# Side-chain changes in a nanobody directed at bacteriophage T5 Orf172

The target is the bacteriophage T5 Orf172 DNA-binding domain-containing protein from Enterobacterales.

Target sequence: MEKQQFLYLVKVQNKHTGEVFVKLGYTGEILRRRKELSARNEHYEYSEYRLFRHDNKSKGYFYDEQTIHDVSSPYRARINRYAMPDGYTECYEYMYIYTLIECLHILGYRSVYDELPEPPQMFAWN

Starting nanobody, numbered sequentially along the chain: QVQLVESGGGLVQPGRSLRLSCAASGYTVEDFPNAWYRQAPGKQRELVASIFVGGKTLYADSVKGRFTISRDNGKNTVYLQMNSLKPEDTAVYYCNVSMLDYWGQGTQVTVSS

Backbone model:
């Protein structure tokens, strides 16, 4: 049985400063990945996961994730690699989340799970 | 305050070209990702093209190879060059800066014989 791949967005909050970021990640084992992120981080809290799948394909998610990070590189947050050893280069200032969602949408991905109560009003006319 | 004004829409025959303009004020276009959306009658608004701070671009599959997003930082304007237009491209086109949550009022593009 082939494991399902996901791209995901997750809210990342510094437990000490309250600073909020968003992380874009890729995984084939989402339940394990959620546990790992929570267990490994003394300094950051991970919450409000959004999971995305492509409309038509089940492969190539890693390359699409890398494409989004590449076009987004000027907006990367500066996070200490010793405080966040896993994924410190995959975080952005939180206001960038709407642009990350746009990138996912234009590449053909759609949300299949969203922990938020309601989406932001960036497309209130829909 | 941010303002986005689209122009350049019109009625054209299939196979022809149009260039849309989005004149921006209240922010510098090179400092934010900018996007074009479109909405056809009875359909949801869809993202067409984005240009990012570093100048890299992304396109929806339906327009890739036919549409080009660009910007002129001196004029603070974002463009959408639409080549090889098809009837399926008929829509109201909007420019957008999602990080600032601002939208233009749209410009109509109609492609018909």
């Amino acid at each position: 049985m082939e494991k399902q791949q996901f791209l995901y967005l997750v809210k990342v909050q510094n437990k000490h400063t309250g600073e909020v970021f968003v992380k874009l990640g890729y995984t084939g084992e989402i339940l394990r990945r959620r546990k790992e992120l929570s267990a490994r981080n003394e300094h950051y809290e991970y919450s409000e996961y959004r999971l995305f799948r492509h409309d038509n394909k089940s492969k190539g998610y890693f390359y699409d994730e890398q494409t989004i990070h590449d076009v987004s590189s000027p907006y990367r947050a500066r996070i200490n690699r010793y405080a966040m050893p896993d994924g410190y280069t995959e975080c952005y200032e939180y206001m960038y989340i709407y642009t990350l969602i746009e990138c996912l949408h234009i590449l053909g991905y759609r949300s299949v799970y969203d922990e938020l109560p309601e989406p932001p009003q960036m497309f209130a006319w829909n | 305050q941010v303002q986005l004004v689209e122009s350049g829409g019109g009625l054209v025959q299939p196979g022809r070209s149009l260039r849309l303009s989005c004149a921006a004020s209240g922010y510098t276009v090179e400092d934010f990702p900018n996007a074009w959306y479109r909405q056809a009658p009875g359909k949801q608004r869809e993202l067409v093209a984005s240009i990012f701070v570093g100048g890299k671009t992304l396109y929806a599959d339906s327009v890739k190879g036919r549409f080009t997003i660009s910007r002129d930082n001196g004029k603070n304007t974002v463009y959408l060059q639409m080549n090889s237009l098809k009837p399926e491209d008929t829509a109201v086109y909007y420019c957008n800066v999602s990080m600032l949550d601002y939208w233009g009022q749209g410009t109509q593009v109609t492609v018909s014989s």

All structures and binding outcomes described here are computed predictions, not measurements.

## 1. Binder position 99

The first candidate has glutamine in place of Met99, a CDR3 residue that rests against the target's Tyr75, Met95 and Tyr96. The change is predicted to be neutral, and the starting design is kept. Gln99 only grazes those residues and the target's Thr99, which suggests that the methionine's packing contributes little.

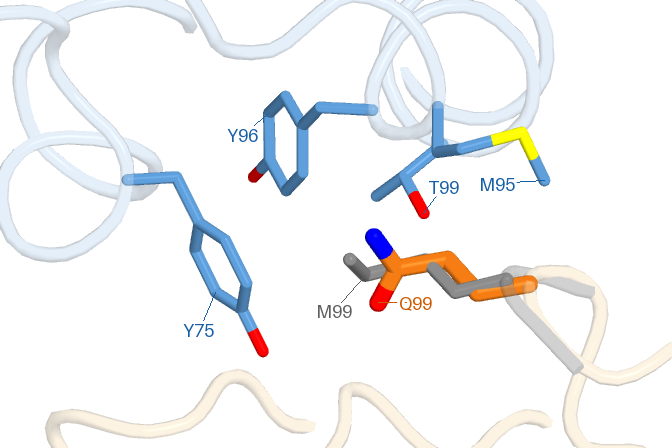
Glutamine in place of Met99 near target Tyr75, Met95, Tyr96 and Thr99, with the old side chain gray, the new one orange and target residues blue. These views use one predicted model apiece and draw its polar contacts as dashes; the description keeps to bonds found in a majority of the models.

## 2. Binder positions 52 and 58

CDR2 receives glutamate in place of Phe52 and valine in place of Leu58. Both original residues contact the target's Val71 and Cys103, with Phe52 also reaching Thr99 and Leu58 reaching Ile106. The candidate underperforms severely in silico and cannot be placed reliably on the target. A charge on this largely nonpolar patch and a shorter neighboring side chain could each be responsible.

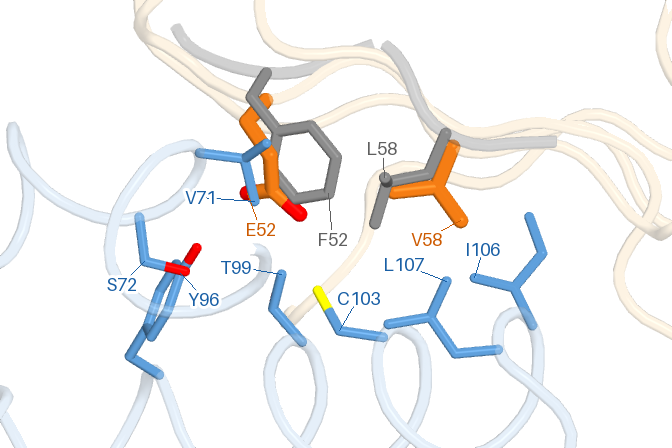
Glutamate in place of Phe52 and valine in place of Leu58, overlaid on the earlier pose near target Val71, Thr99, Cys103 and Ile106.

## 3. Binder position 52

Serine in place of Phe52 is the only change, removing the ring that lies against the target's Val71, Thr99 and Cys103. This candidate is predicted to bind far more weakly. No dependable bound arrangement emerges, probably because serine is too small and polar to cover the same surface.

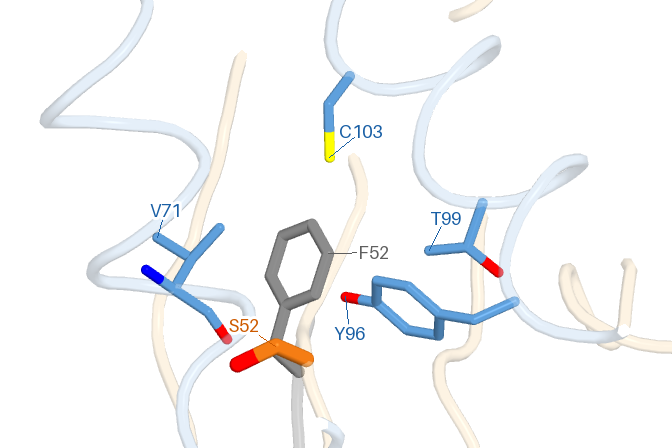
Serine in place of Phe52, overlaid on the earlier pose near target Val71, Thr99 and Cys103.

## 4. Binder positions 56 and 99

This candidate carries arginine in place of Lys56 in CDR2 and alanine in place of Met99. Lys56 lies along the target's Asp70 and Val71, forming a salt bridge with the aspartate, while Met99 meets Tyr75, Met95 and Tyr96. The pair comes out far behind in the prediction, with an uncertain binding position. Arginine keeps the charge but alters its geometry, and alanine removes most of a side chain; their effects cannot be separated.

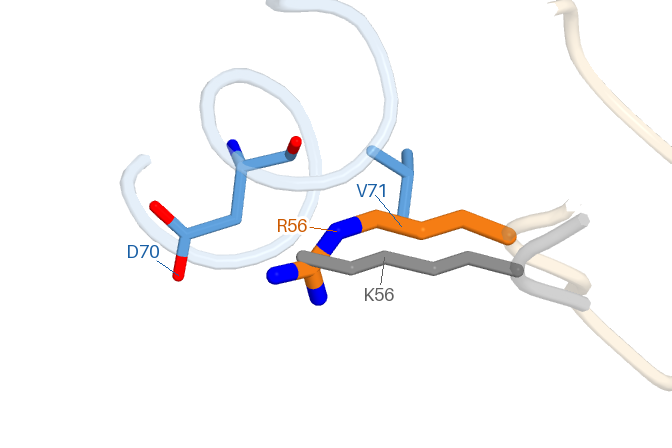
Arginine in place of Lys56, beside target Asp70 and Val71.

## 5. Binder positions 32, 98 and 99

The changes are valine in place of Phe32 in CDR1, with leucine in place of Ser98 and glutamate in place of Met99 in CDR3. On the target, Phe32 brushes Tyr75, Ser98 hydrogen-bonds to Thr99 and Glu102, and Met99 contacts Tyr75, Met95 and Tyr96. The combination is predicted to be strongly deleterious. Its complex is too uncertain to interpret, although a new negative charge near the target's Glu102 is one possible liability.

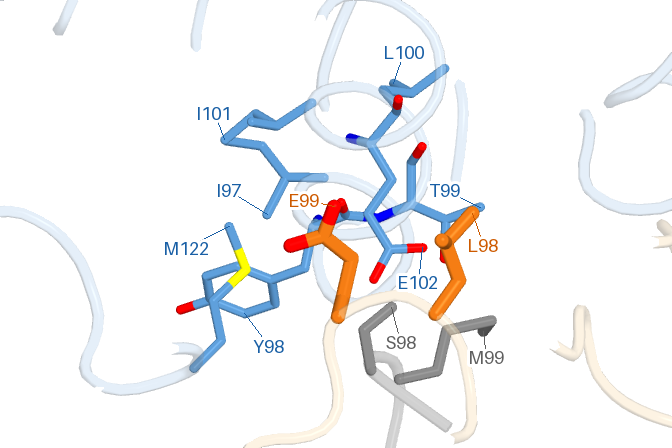
Glutamate in place of Met99 and leucine in place of Ser98, overlaid on the earlier pose near target Tyr98, Thr99 and Glu102.

## 6. Binder positions 50, 98 and 99

Here the binder has arginine in place of Ser50, asparagine in place of Ser98 and leucine in place of Met99. Ser50, in CDR2, makes glancing contact with the target's Ile106. Ser98 hydrogen-bonds to target Thr99 and Glu102, and Met99 sits against target Tyr75, Met95 and Tyr96. In silico, the candidate underperforms by a wide margin and finds no convincing placement. A long, charged arginine may fit poorly where serine stood, but no change is tested separately.

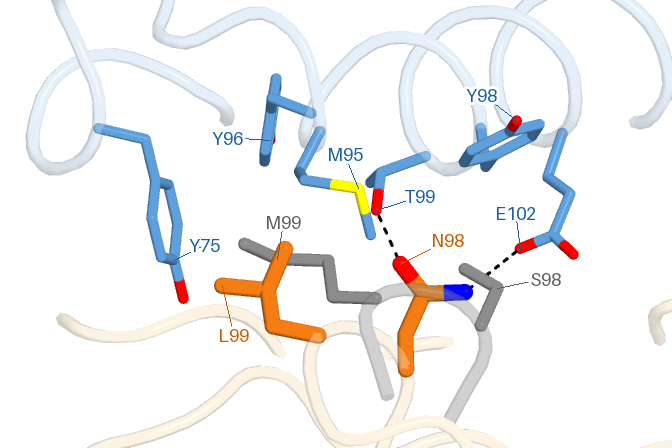
Leucine in place of Met99 and asparagine in place of Ser98, near target Tyr75, Tyr96, Thr99 and Glu102.

## 7. Binder positions 32 and 98

Tyrosine in place of Phe32 accompanies methionine in place of Ser98. The phenylalanine skims the target's Tyr75, and the serine hydrogen-bonds to its Thr99 and Glu102. This candidate outperforms the starting design in silico and becomes the best design so far.

Tyr32 remains peripheral, while Met98 lies against the two residues to which serine was bonded. The binder's Pro33 loses contact with target Thr99. Packing by the flexible methionine may more than repay the lost hydrogen bonds, although Tyr32 could also contribute.

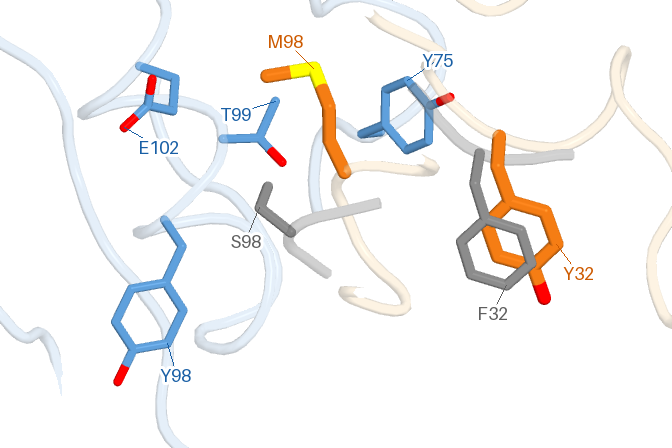
Methionine in place of Ser98 and tyrosine in place of Phe32, near target Tyr75, Thr99 and Glu102.

## 8. Binder positions 33, 52 and 99

The candidate combines valine in place of Pro33 in CDR1, tyrosine in place of Phe52 and glutamine in place of Met99. At this stage Pro33 contacts the target's Tyr75, Phe52 its Val71 and Cys103, and Met99 its Tyr75 and Tyr96. Tighter binding is predicted, and all three changes are carried forward.

Val33 reaches both Tyr75 and Thr99 of the target, Tyr52 preserves the aromatic contacts, and Gln99 hydrogen-bonds to Tyr75. The added packing and the new bond may both help. Glutamine alone was neutral in the starting design, so any benefit from it would depend on the other changes.

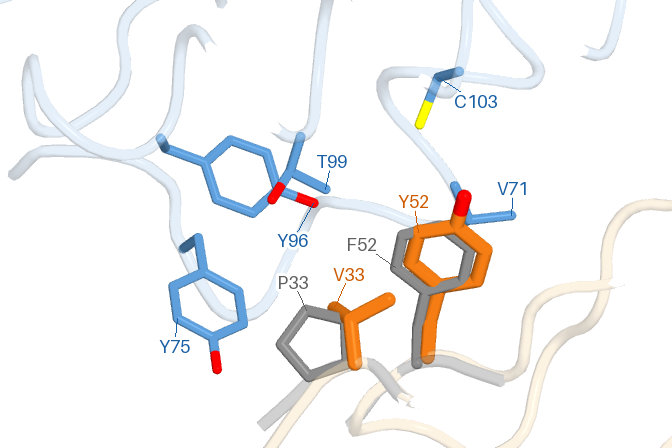
Tyrosine in place of Phe52 and valine in place of Pro33, near target Val71, Tyr75, Thr99 and Cys103.

## 9. Binder positions 52, 53 and 99

The changes are phenylalanine in place of Tyr52, leucine in place of Val53 in CDR2, and phenylalanine in place of Gln99. On the target, Tyr52 covers Val71 and Cys103, Val53 meets Pro74 and Tyr75, and Gln99 hydrogen-bonds to Tyr75. The prediction puts this candidate far behind the best design so far.

Phe52 and Leu53 retain their predecessors' contacts, and Leu53 adds a backbone hydrogen bond to Tyr75. Phe99 leans on target Thr99 but cannot form the glutamine's bond, and the binder's framework Tyr37 loses its hydrogen bond to target Glu102. These polar losses may outweigh the new contacts.

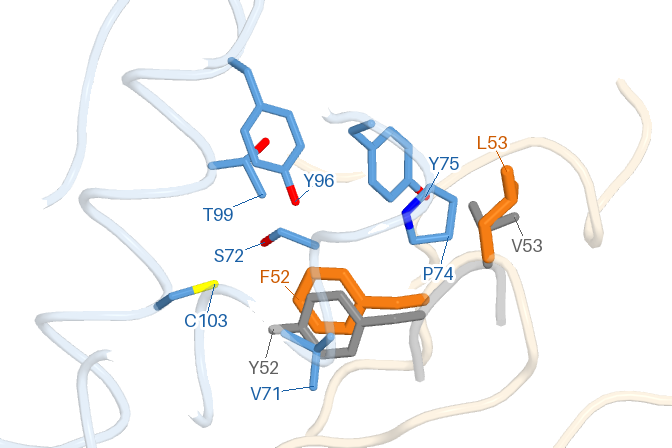
Phenylalanine in place of Tyr52 and leucine in place of Val53, near target Val71, Pro74, Tyr75 and Cys103.

## 10. Binder positions 31, 58 and 59

CDR1 takes glutamate in place of Asp31, while CDR2 takes phenylalanine in place of Leu58 and tryptophan in place of Tyr59. Asp31 and Tyr59 lightly touch the target's Tyr75 and Ile106, respectively, whereas Leu58 nestles against Val71, Cys103 and Ile106. Binding is predicted to be much weaker, and the pose is unresolved. The larger aromatic groups may crowd the helical surface, though the cause is not isolated.

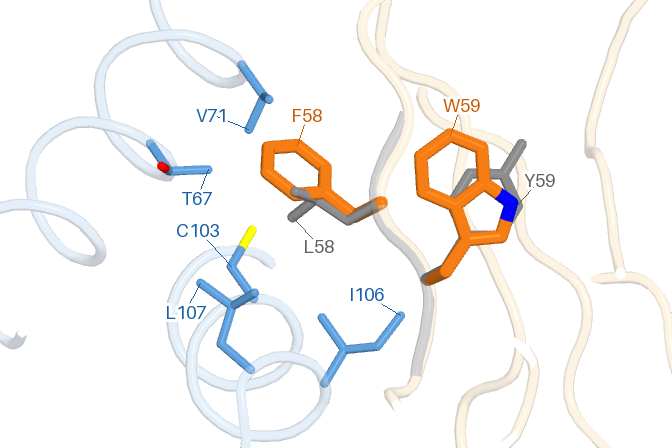
Phenylalanine in place of Leu58 and tryptophan in place of Tyr59, overlaid on the earlier pose near target Val71, Cys103 and Ile106.

## 11. Binder positions 32, 52 and 59

This candidate has phenylalanine in place of Tyr32, asparagine in place of Tyr52 and proline in place of Tyr59. Tyr52 rests on the target's Val71 and Cys103, while Tyr32 only grazes its Tyr75 and Tyr59 its Ile106. The set is predicted to be highly deleterious, leaving no credible complex. Losing the ring at 52 is a plausible cause, as in candidate 3, and proline may also distort the backbone.

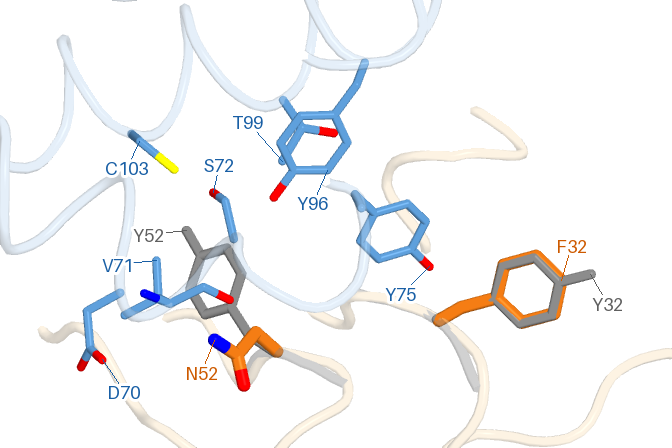
Asparagine in place of Tyr52 and phenylalanine in place of Tyr32, overlaid on the earlier pose near target Val71, Tyr75 and Cys103.

## 12. Binder position 50

The single change is aspartate in place of Ser50, which has only marginal contact with the target's Ile106. The candidate comes out far behind in the prediction and has no well-defined position on the target. Enclosing a charge beside a hydrophobic residue may be costly, an explanation that would also fit the arginine in candidate 6.

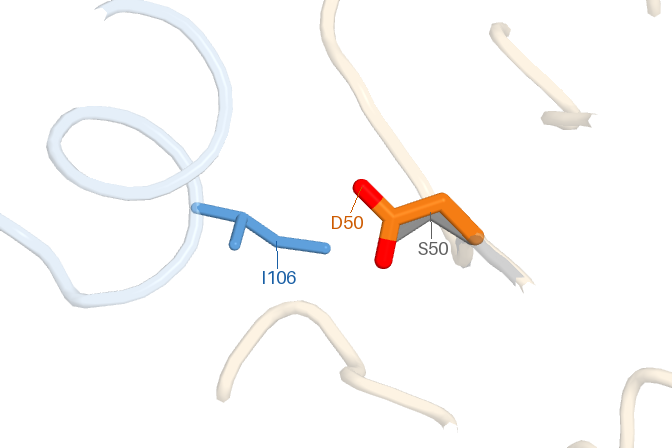
Aspartate in place of Ser50, overlaid on the earlier pose beside target Ile106.

## 13. Binder position 53

Arginine in place of Val53 alters the CDR2 residue that lies against the target's Pro74 and Tyr75. The change is predicted to be beneficial and joins the best design so far.

Arg53 keeps both contacts and adds a backbone hydrogen bond to Tyr75. The binder's Tyr52 now also reaches Tyr75, and its framework Ala60 meets target Ile106, while Gln99 loses its hydrogen bond. Leu53 made a backbone bond too in candidate 9, so the gain may owe more to arginine's long side chain and a subtle resettling of the interface.

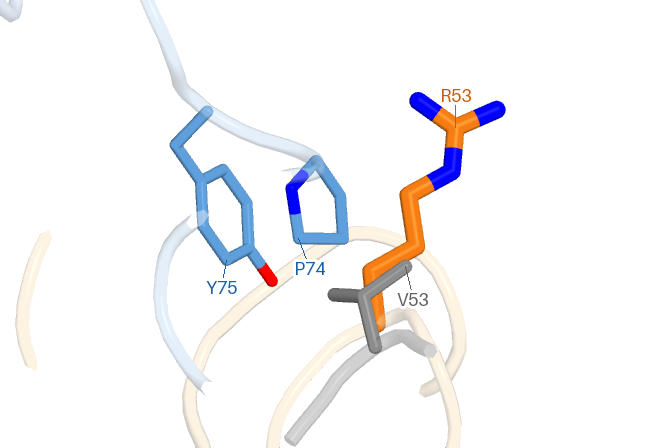
Arginine in place of Val53, beside target Pro74 and Tyr75.

## 14. Binder positions 52, 58 and 59

CDR2 receives phenylalanine in place of each of Tyr52, Leu58 and Tyr59. On the target, Tyr52 contacts Val71, Tyr75 and Cys103, Leu58 contacts Val71, Cys103 and Ile106, and Tyr59 brushes Ile106. The candidate greatly underperforms in silico, with no trustworthy binding mode. It shares Phe58 with candidate 10 and Phe52 with candidate 9, so crowding at 58 and loss of the hydroxyl at 52 are both possible causes.

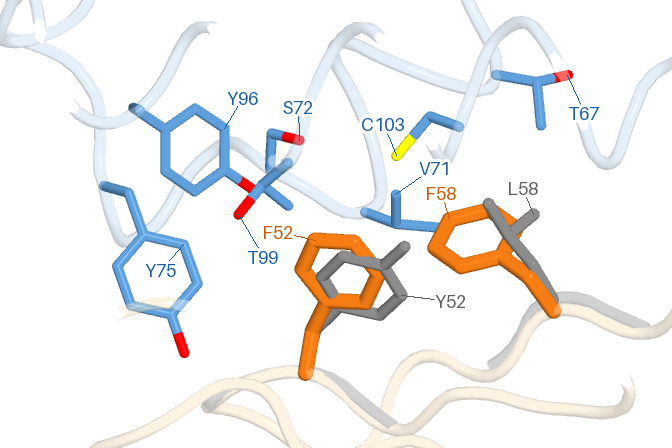
Phenylalanine in place of Tyr52 and Leu58, overlaid on the earlier pose near target Val71, Tyr75 and Cys103.

## 15. Binder position 33

The candidate carries phenylalanine in place of Val33, which sits against the target's Tyr75 and Thr99. It is predicted to bind much more weakly, and its orientation is uncertain. A site that accommodates proline and valine probably lacks room for an aromatic ring.

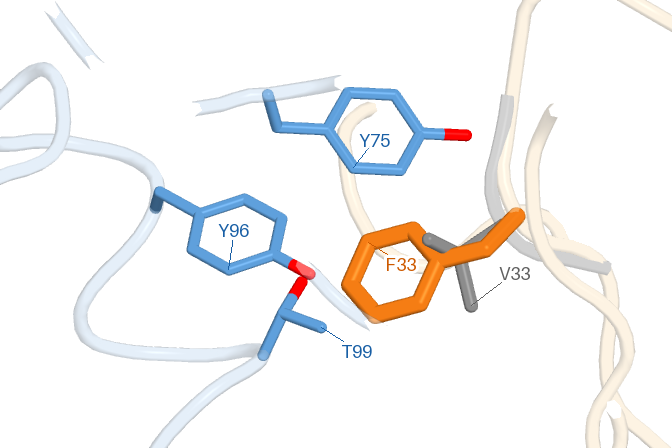
Phenylalanine in place of Val33, overlaid on the earlier pose near target Tyr75, Tyr96 and Thr99.

## 16. Binder position 33

Glutamine in place of Val33 changes the same contact with target Tyr75 and Thr99. The predicted effect is strongly deleterious, and no reliable complex is obtained. Glutamine is both longer and more polar than valine; together with candidate 15, this suggests that the position needs a compact, nonpolar residue.

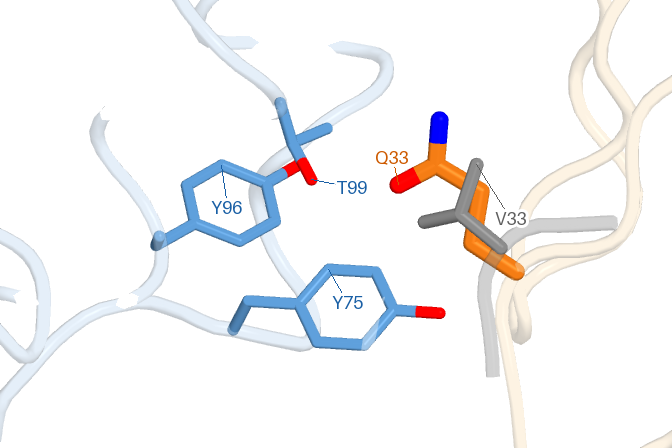
Glutamine in place of Val33, near target Tyr75, Tyr96 and Thr99.

## 17. Binder position 31

This candidate has tryptophan in place of Asp31, a CDR1 residue now linked to the target's Tyr75 by a backbone hydrogen bond. It comes out about level in the prediction, and aspartate is retained. Trp31 makes the same bond, so the side chain here appears to matter little.

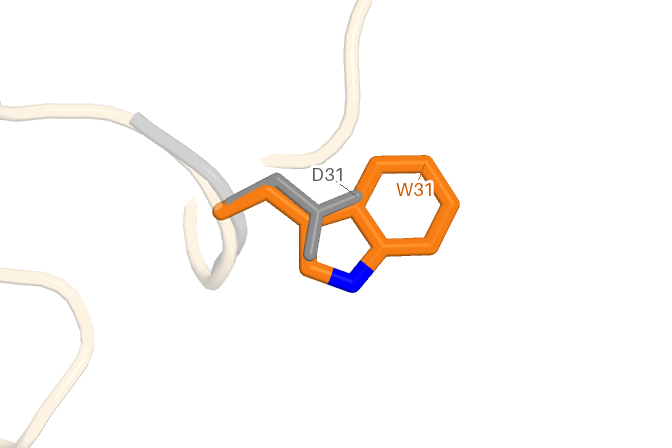
Tryptophan in place of Asp31, with no target residue close enough to be drawn.

## The resulting design and what the target favors

The best design overall is candidate 13, which carries Tyr32, Val33, Tyr52, Arg53, Met98 and Gln99. It has a confidently modeled interface and is predicted to bind far more tightly than the starting nanobody.

Final sequence: QVQLVESGGGLVQPGRSLRLSCAASGYTVEDYVNAWYRQAPGKQRELVASIYRGGKTLYADSVKGRFTISRDNGKNTVYLQMNSLKPEDTAVYYCNVMQLDYWGQGTQVTVSS

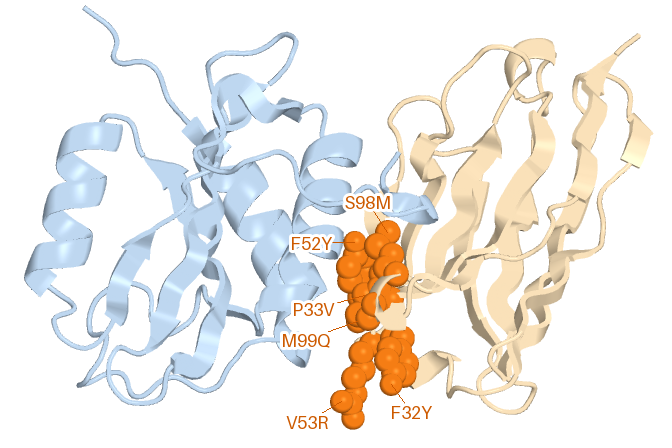
The whole final complex, with the target pale blue, the binder pale orange and the side chains that differ from the start shown as orange spheres.

The predictions favor close coverage of the target's helical surface formed by Val71, Pro74, Tyr75, Thr99, Cys103 and Ile106. In the binder, this calls for an aromatic ring at 52, with tyrosine in the best design, a compact nonpolar residue such as valine at 33, and arginine at 53. Leucine at 58 and methionine at 98 complete the packing, though neither position is tested alone.

The favored design also engages the target's acidic residues. The binder's Lys56 forms a salt bridge with Asp70, and its Tyr37 hydrogen-bonds to Glu102. Framework Leu47 lies against target Glu102 and Ile106, with Ala60 also meeting Ile106. Binder position 31 contributes through its backbone and tolerates a very different side chain.

The predictions argue against a small polar residue at binder position 52, a bulky or long polar one at 33, and a charge at 50, particularly aspartate. Replacing Leu58 or Lys56 also warrants caution, although the evidence comes only from combined changes.